# Design review: a minibinder for a glycosyltransferase family 2 protein

The target was a glycosyltransferase family 2 protein from Corallococcus carmarthensis.

Target sequence: MSNPTPKRPRVSVVIPAFNVERYLGAALASALGQTVEDVEVVVVDDGSTDGTVAVARGQGDARVRVFENERNQGPARTRNVAIEQARGEWIAILDADDWWKQDRLERLLGNRPANDVP

Starting binder: MIVKYRLRQPGKEPITKIVDIEYALDLYEAAKVIAKSYGLKIEGAMQRNDIPYIFVLFEDGSTLDVLLIQ

Computed backbone of the complex, before any changes:
């Protein structure tokens, strides 16, 4: 199966992660299981000292991209690194210790105002 | 961080303001500060990849649009 240059995903789910080996698997599964299928998931590890990176890299879904900060920089900067790597038209933020109902992205996309800036 | 935001709450007139959210490091943090000031619980948030804009949906059906202007 060939994997041509990917077109722009509709949504990039960004997950800043730090010492969340116990939670990250559920977060990833919920992002990959959305009713909106045209997604990528961008995980940025913020210098974890537990098995967080192993969980992220072991997911086995081609839509998951994993990046690592050289050292802990904090959640906001780590989120911004993930946003910088995101290829999607929209960027949805998922905390690594949380998970989404199956229709979360569909609800977000469906509830946008007609004009998207104030 | 100076942002322009618009809050829409069911049955109310929209609120539009320009505020300085001091010490916010990104739009998501700024949105959380604004949400807290109105007592609203975030259901989810999405940013545009091409402009500094974030959309927030609240559990009560309210919505917030935030645009970075400085």
């Amino acid at each position: 199966m060939s994997n041509p240059t990917p077109k722009r995903p509709r949504v990039s789910v960004v997950i800043p992660a730090f010492n969340v080996e116990r939670y990250l698997g559920a977060a990833l599964a919920s992002a990959l299981g959305q009713t909106v299928e045209d997604v990528e998931v961008v995980v940025v590890d913020d210098g974890s000292t537990d098995g967080t990176v192993a969980v992220a890299r072991g997911q086995g879904d081609a839509r998951v991209r994993v990046f690592e900060n050289e050292r802990n920089q904090g959640p906001a900067r780590t989120r911004n690194v993930a946003i910088e790597q995101a290829r999607g038209e929209w960027i949805a933020i998922l905390d690594a210790d949380d998970w989404w109902k199956q229709d979360r992205l569909e609800r977000l996309l469906g509830n946008r105002p007609a004009n998207d800036v104030p | 961080m100076i942002v322009k935001y618009r809050l829409r709450q069911p049955g109310k007139e929209p609120i539009t303001k320009i505020v300085d959210i001091e010490y916010a490091l990104d739009l998501y943090e700024a949105a959380k500060v604004i949400a807290k000031s109105y007592g609203l619980k975030i259901e989810g948030a999405m940013q545009r990849n091409d402009i500094p804009y974030i959309f927030v949906l609240f559990e009560d059906g309210s919505t917030l649009d935030v645009l970075l202007i400085q």

Every structure and outcome described here is a computed prediction, and none has been confirmed by experiment.

## 1. Arg48Ile and Leu57Gln

Binder Arg48, on strand 3, lay against target Trp90, and binder Leu57, on strand 4, against the target's helical Arg107, Leu108 and Asn111. The design ranked lower than the start, which remained the running best. Ile48 kept Trp90 and reached target Arg112, while Gln57 lost Arg107. The salt bridge from binder Glu29 to target Arg79 also disappeared, so the cost may have been partly indirect.

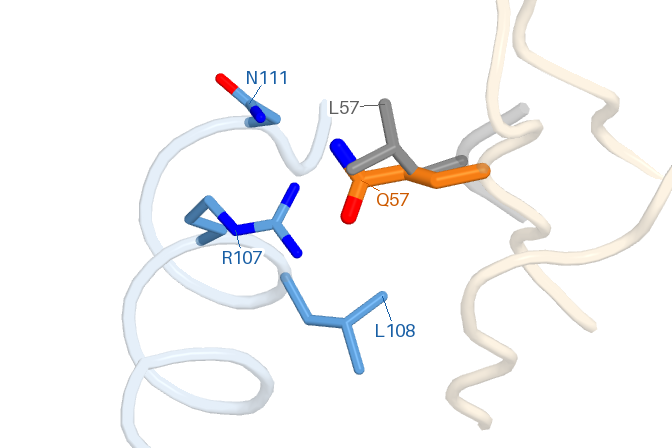
Leu57Gln, with the old side chain in gray, the new one in orange, and target Arg107, Leu108 and Asn111 in blue. Only one of the repeated predictions is pictured each time, with dashes for its possible hydrogen bonds; the text goes by what most predictions agree on, which may be fewer bonds.

## 2. Arg48Lys, Phe55Ile, Leu57Glu and Asp65Glu

Alongside positions 48 and 57, this design changed Phe55 on strand 4, which covered target Leu108, Asn111, Arg112 and Pro113, and Asp65 on strand 5, which touched target Pro118. Predicted binding was weaker. Lys48 and Glu57 formed salt bridges with target Glu89 and Arg107, and Glu65 kept Pro118, but Ile55 reached only Arg112. Losing the broad aromatic ring may have outweighed the new charge pairs.

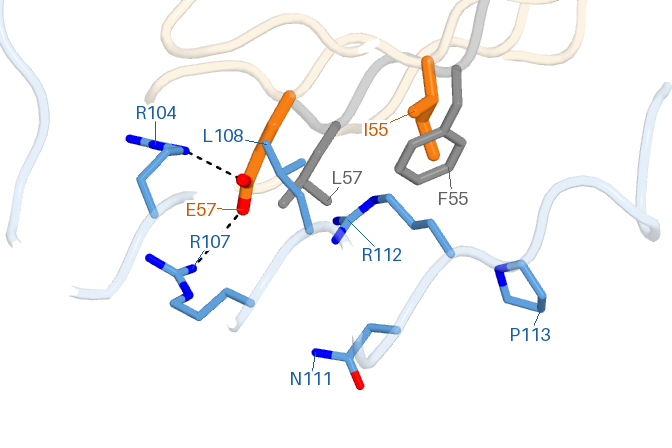
Leu57Glu and Phe55Ile beside target Arg107, Leu108, Asn111, Arg112 and Pro113.

## 3. Leu25Met and Met46Phe

Binder Leu25, in a loop, touched target Ala76, while Met46 on strand 3 sat among target Trp90, Leu108 and Leu109. The modelled interaction got weaker. Met25 kept its contact, and Phe46 added target Val11, Ala92, Leu105 and Arg112. More contact did not help, possibly because a rigid ring crowded this hydrophobic pocket.

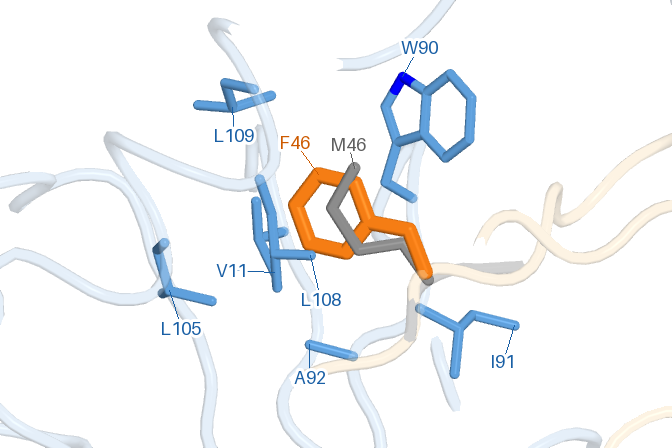
Met46Phe among target Val11, Trp90, Ala92, Leu105, Leu108 and Leu109.

## 4. Lys4Ile, Leu25Phe, Glu43Thr and Arg48Lys

Binder Lys4 (strand 1), Leu25 and Arg48 touched target Pro118, Ala76 and Trp90, respectively. Glu43 on strand 3 made a backbone hydrogen bond to target Arg104 and a salt bridge with Arg107. Predicted binding was reduced. Thr43 lost the salt bridge, Lys48 gained one with target Glu89, and binder Leu57 left target Asn111. No single mutation could be blamed.

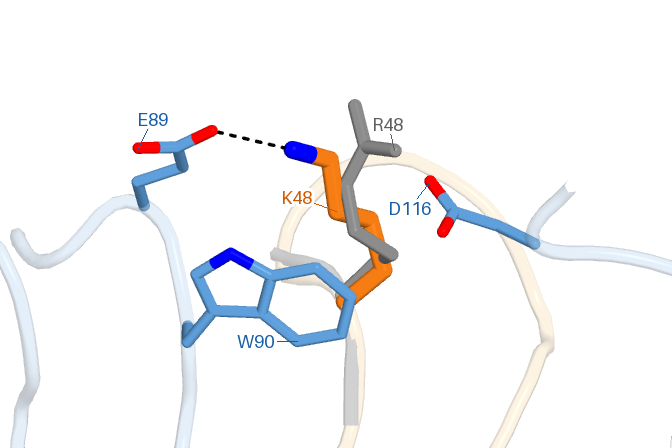
Arg48Lys near target Glu89, Trp90 and Asp116.

## 5. Tyr28Phe and Met46Glu

Binder Tyr28, on helix 1, rested against target Arg79 and Ile93, and Met46 occupied the hydrophobic pocket. The design ranked far lower. Phe28 kept both contacts, while Glu46 lost target Leu109 and paired with Arg112. The likelier cause was the cost of stripping water from a carboxylate among nonpolar side chains, which a salt bridge often fails to repay.

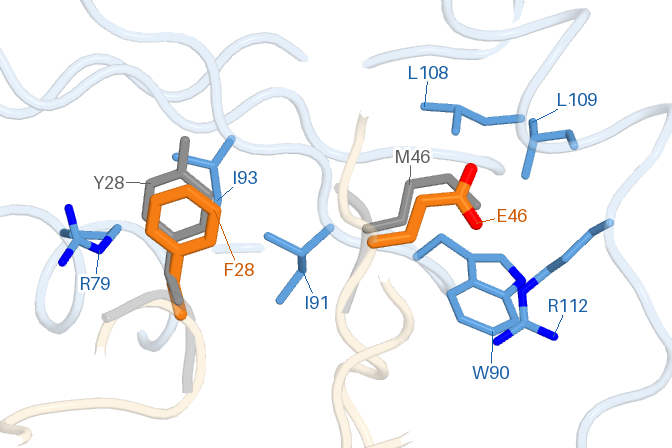
Met46Glu and Tyr28Phe with target Arg79, Trp90, Ile93, Leu108, Leu109 and Arg112.

## 6. Glu43Met and Leu67Phe

Binder Glu43 paired with target Arg107, and Leu67 on strand 5 touched target Val117 and Pro118. Predicted binding was essentially unchanged, and neither mutation was kept. Met43 retained the backbone bond to target Arg104 and lay along both arginines, while Phe67 touched only Pro118. The charge at position 43 therefore seemed dispensable.

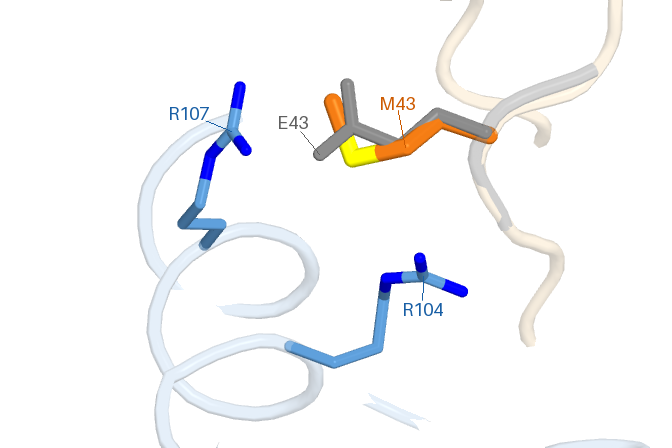
Glu43Met beside target Arg104 and Arg107.

## 7. Met46Ile and Leu57Gln

Binder Met46 contacted target Trp90, Leu108 and Leu109, and binder Leu57 met target Arg107, Leu108 and Asn111. The design ranked about level with the running best and was not adopted. Ile46 preserved the pocket contacts and added target Ala92, while Gln57 kept only Asn111, now with a hydrogen bond. A compact aliphatic side chain appeared to suit the pocket, though the two effects could have cancelled.

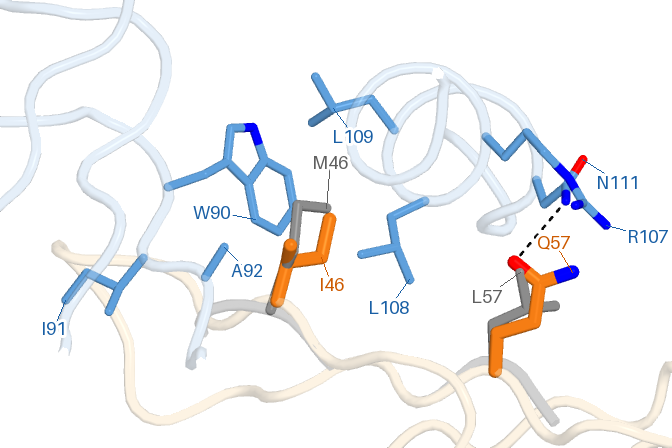
Met46Ile and Leu57Gln with target Trp90, Ala92, Leu108, Leu109 and Asn111.

## 8. Asp26Thr and Met46Tyr

Binder Asp26, in the loop before helix 1, formed a salt bridge with target Arg79, while Met46 sat in the pocket. Predicted binding was much weaker. Thr26 only grazed target Asn80, and binder Glu29 also lost its bridge to Arg79. Tyr46 gained target Ala92 but lost Leu109. Both the missing charge pairs and a bulky, polar-tipped ring in the pocket were plausible causes.

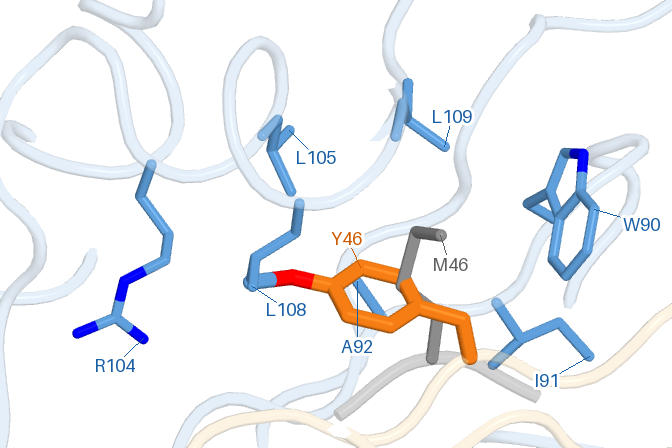
Met46Tyr among target Trp90, Ala92, Leu108 and Leu109.

## 9. Arg6His, Asp26Asn, Arg48Met and Leu57Asn

Binder Arg6, on strand 1, touched target Pro118, and the other three residues met target Arg79, Trp90 and the helix around Leu108. This combination ranked lower. Asn26 hydrogen-bonded to target Asn80, Met48 kept Trp90, and Asn57 held only Leu108. His6 had no stable partner, and binder Lys4 and Asp65 also left Pro118, suggesting a looser hold on the target's tail.

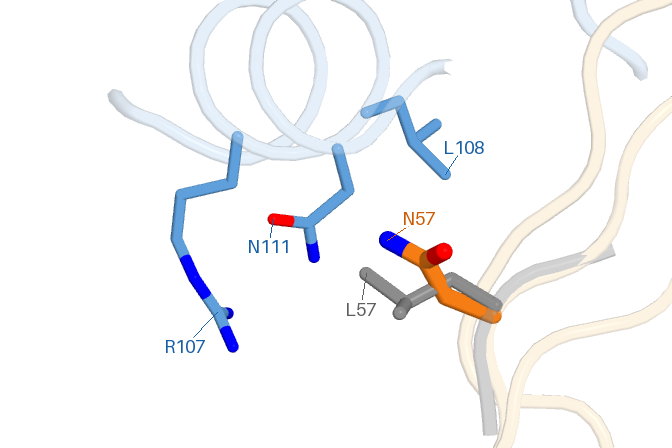
Leu57Asn beside target Arg107, Leu108 and Asn111.

## 10. Met46Pro and Phe55Tyr

Binder Met46 lay in the pocket, and Phe55 spanned target Leu108, Asn111, Arg112 and Pro113. The modelled interaction weakened. Pro46 kept the pocket contacts, but Tyr55 touched only Arg112. Proline restricts the backbone and lacks an amide hydrogen, so it may have distorted strand 3, although its effect was not isolated.

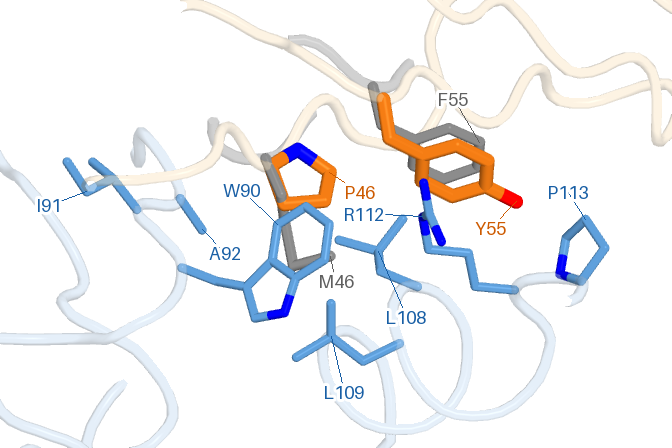
Met46Pro and Phe55Tyr with target Trp90, Leu108, Leu109, Arg112 and Pro113.

## 11. Tyr5Phe, Asp26Val, Gly44Glu and Leu67Phe

Binder Tyr5 (strand 1) only brushed target Pro118, as Gly44 (strand 3) did target Arg104 and Leu108. Asp26 paired with target Arg79, and Leu67 touched target Val117 and Pro118. Predicted binding was sharply reduced. Glu44 gained a salt bridge with Arg104, but those from binder positions 26, 29 and 43 vanished. Val26 lay against target Asn80, Phe5 had no lasting contact, and Phe67 lost Val117. Lost polar contacts or crowding at position 44 could have been responsible.

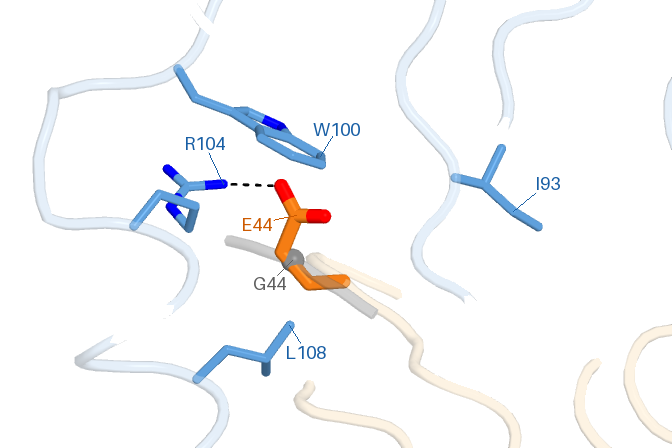
Gly44Glu near target Ile93, Trp100, Arg104 and Leu108.

## 12. Tyr28Ser and Leu57Tyr

Binder Tyr28 touched target Arg79 and Ile93, and binder Leu57 lay along the target helix around Leu108. Predicted binding was about the same, leaving the start as the running best. Ser28 made no consistent contact, and Tyr57 touched only target Asn111. Neither original side chain seemed essential, though a new contact between binder Gln47 and target Ile91 may have compensated.

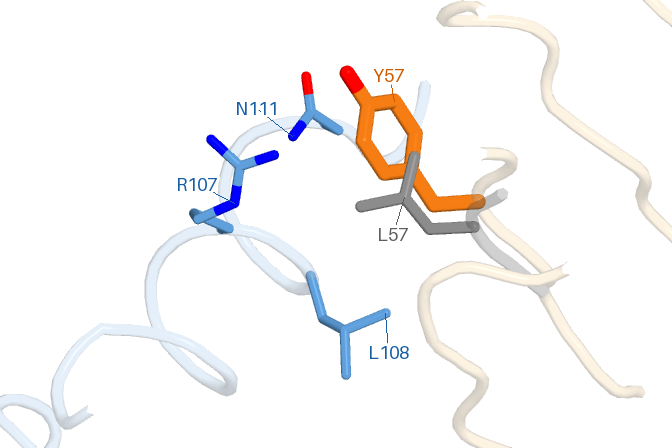
Leu57Tyr beside target Arg107, Leu108 and Asn111.

## 13. Ile51Arg and Phe55Tyr

Binder Ile51, in a loop, scarcely reached target Val117, while Phe55 covered target Leu108, Asn111, Arg112 and Pro113. The modelled interaction got stronger, and this design became the running best. Arg51 formed a salt bridge with target Asp116. Tyr55 kept the ring's contacts and added hydrogen bonds to the backbone of Leu108, Asn111 and Arg112. Either mutation could have helped by adding polar contacts while preserving packing. Tyr55 had made no such bonds alongside Pro46, so its fit probably depended on its surroundings.

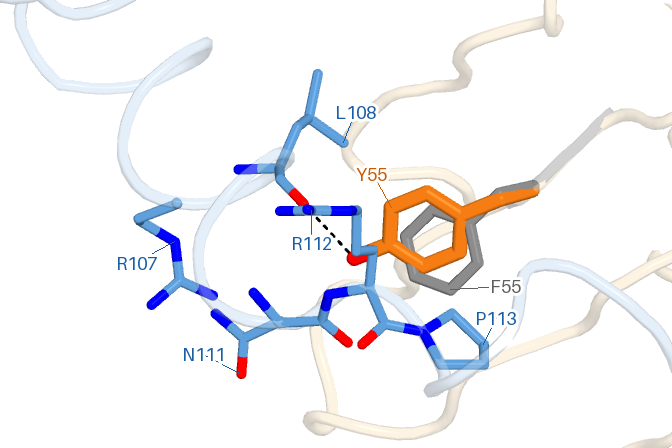
Phe55Tyr against target Leu108, Asn111, Arg112 and Pro113.

## 14. Arg48Pro and Ile54Met

In the new running best, binder Arg48 touched target Trp90 and paired with Glu89 and Asp116, but sat near the target's positively charged Arg8. Binder Ile54, on strand 4, had no regular partner. The ranking hardly moved, and the design was set aside. Pro48 kept only Trp90, and Met54 reached target Ile93. Relief from charge repulsion may have offset the lost salt bridges.

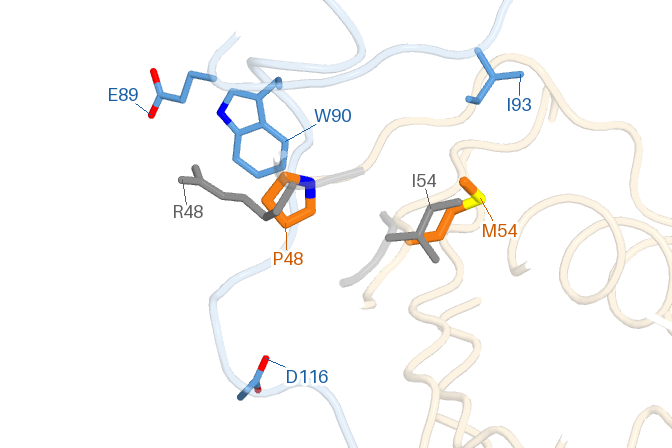
Arg48Pro and Ile54Met with target Glu89, Trp90, Ile93 and Asp116.

## 15. Arg6Leu and Asp26Pro

Binder Arg6 hydrogen-bonded to the backbone of target Val117 and touched Pro118, while Asp26 paired with target Arg79. Predicted binding was weaker. Leu6 kept only Pro118, Pro26 rested on target Asn80, and binder Tyr55 lost some of its hydrogen bonds. Each mutation removed a polar interaction, and either might explain the drop.

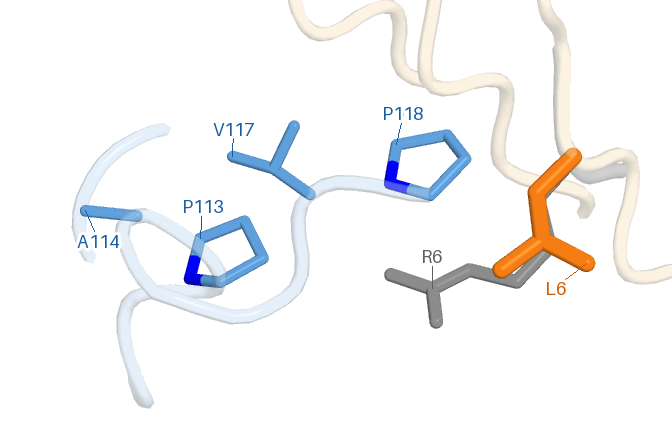
Arg6Leu near target Pro113, Ala114, Val117 and Pro118.

## 16. Asp26Asn, Glu43Ala, Met46Ile and Arg48Pro

Binder Asp26 had a salt bridge to target Arg79, Glu43 to target Arg104 and Arg107, and Arg48 to target Glu89 and Asp116. Met46 occupied the pocket. Predicted binding improved, and all four mutations were carried forward.

Those salt bridges were gone, but Asn26 and the backbone of binder Leu25 now hydrogen-bonded to target Asn80. Ala43 kept its backbone bond to Arg104, Ile46 the pocket contacts, and Pro48 its contact with target Trp90. The bonds to Asn80 and reduced repulsion at position 48 may have contributed. Asn26, Ile46 and Pro48 had each appeared in designs that brought no gain, so the credit belonged to the combination.

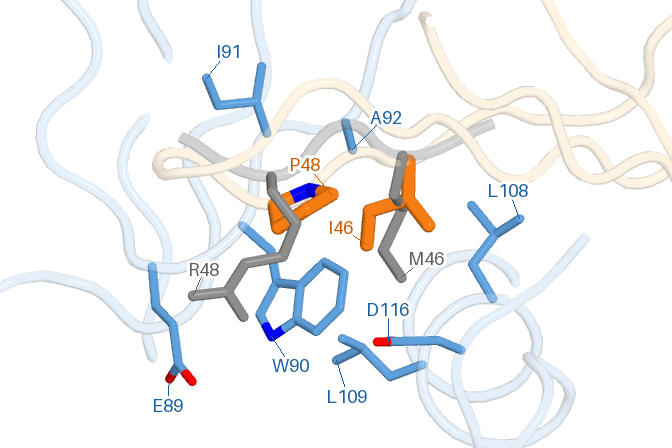
Met46Ile and Arg48Pro with target Glu89, Trp90, Ala92, Leu108, Leu109 and Asp116.

## 17. Glu29Asp and Leu57Ala

Binder Glu29, on helix 1, touched target Ala76 and paired with Arg79. Leu57 by now only skimmed target Arg104, Arg107 and Leu108. The design ranked higher and became the running best. Asp29 kept both interactions, Ala57 lightly touched Leu108, and binder Gln47 gained contact with target Ile93. Shorter side chains may have let the surfaces settle together, but the contacts explained little.

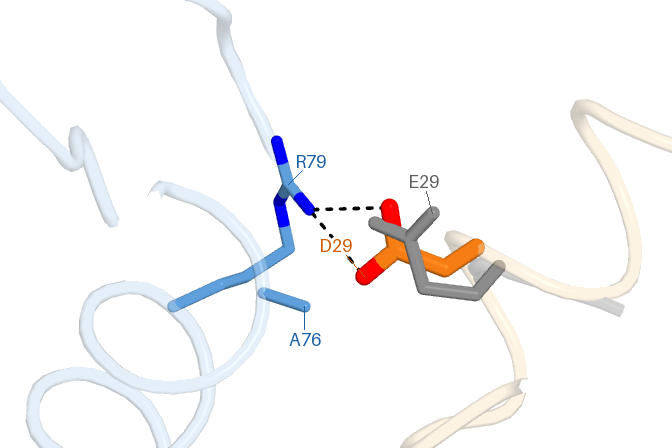
Glu29Asp beside target Ala76 and Arg79.

## 18. Leu25Phe and Ala45His

Binder Leu25 lay against target Ala76 and Arg77 and bonded through its backbone to Asn80. Ala45, on strand 3, shared a backbone hydrogen bond with target Ile93. The modelled interaction got much weaker. Phe25 lost stable contact, and His45 touched Ile93 without that bond. Binder Tyr28 also lost a hydrogen bond to target Asp95. The larger side chains may have displaced the loop and disrupted the strand pairing.

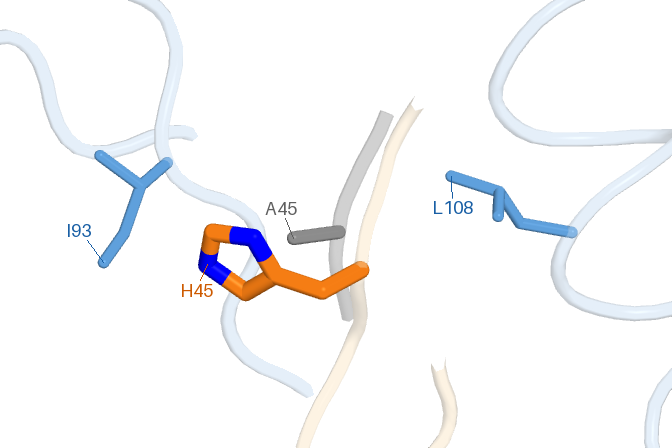
Ala45His near target Ile93 and Leu108.

## 19. Asn26Leu and Ala43Glu

Binder Asn26 hydrogen-bonded to target Asn80, and the backbone of Ala43 to target Arg104. The design ranked far below the running best. Glu43 kept its backbone bond, whereas Leu26 touched target Arg79 and Asn80 without a hydrogen bond. Binder Leu25 lost both target Ala76 and its own bond to Asn80. Position 26 was the likelier cause, since designs with valine or proline there had also ranked lower.

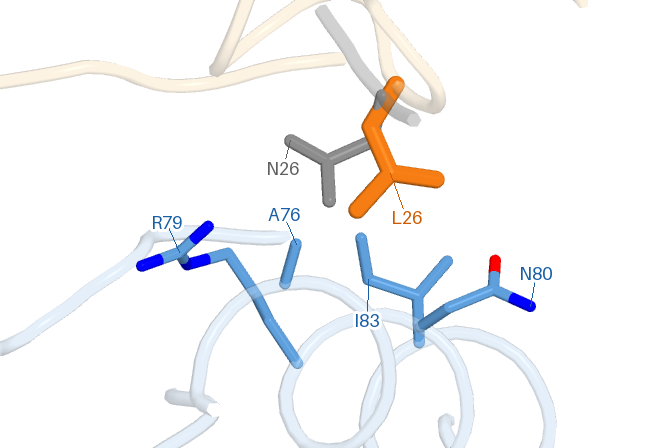
Asn26Leu beside target Ala76, Arg79, Asn80 and Ile83.

## The final design

Design 17 was the overall best, ranking far higher than the start, with a confidently predicted interface. It carried Asp26Asn, Glu29Asp, Glu43Ala, Met46Ile, Arg48Pro, Ile51Arg, Phe55Tyr and Leu57Ala.

Final binder: MIVKYRLRQPGKEPITKIVDIEYALNLYDAAKVIAKSYGLKIAGAIQPNDRPYIYVAFEDGSTLDVLLIQ

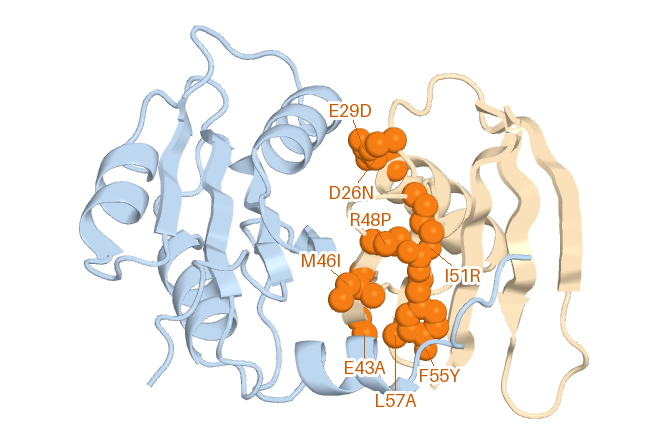
The final complex, with the target in pale blue, the binder in pale orange, and side chains that differ from the start as orange spheres.

## What this target wants from a binder

The predictions favored a binder whose strand 3 paired with the target's backbone, with Ala45, Gln47 and the adjoining Asn49 bonding to target Ile93, Ile91 and Glu89. The pocket of target Trp90, Ala92, Leu108 and Leu109 preferred isoleucine or methionine at binder position 46. An aromatic ring at 55 covered target Leu108, Arg112 and Pro113. Tyrosine there was favored together with Arg51, although their new polar contacts did not persist in the final model.

At the target helix bearing Arg79 and Asn80, the predictions favored leucine at binder position 25, asparagine or aspartate at 26, and an acid at 29. Binder Lys4, Arg6, Arg8, Asp65 and Leu67 held the target's tail at Asp116 and Pro118. Small, uncharged residues sufficed at binder positions 43, 48 and 57.

The choices to avoid, all inferred from designs with several mutations, were a charge, an aromatic ring or proline at 46, threonine or a nonpolar residue at 26, and added bulk at 25, 44 or 45. Extra salt bridges and contacts were not in themselves a reliable route to stronger predicted binding.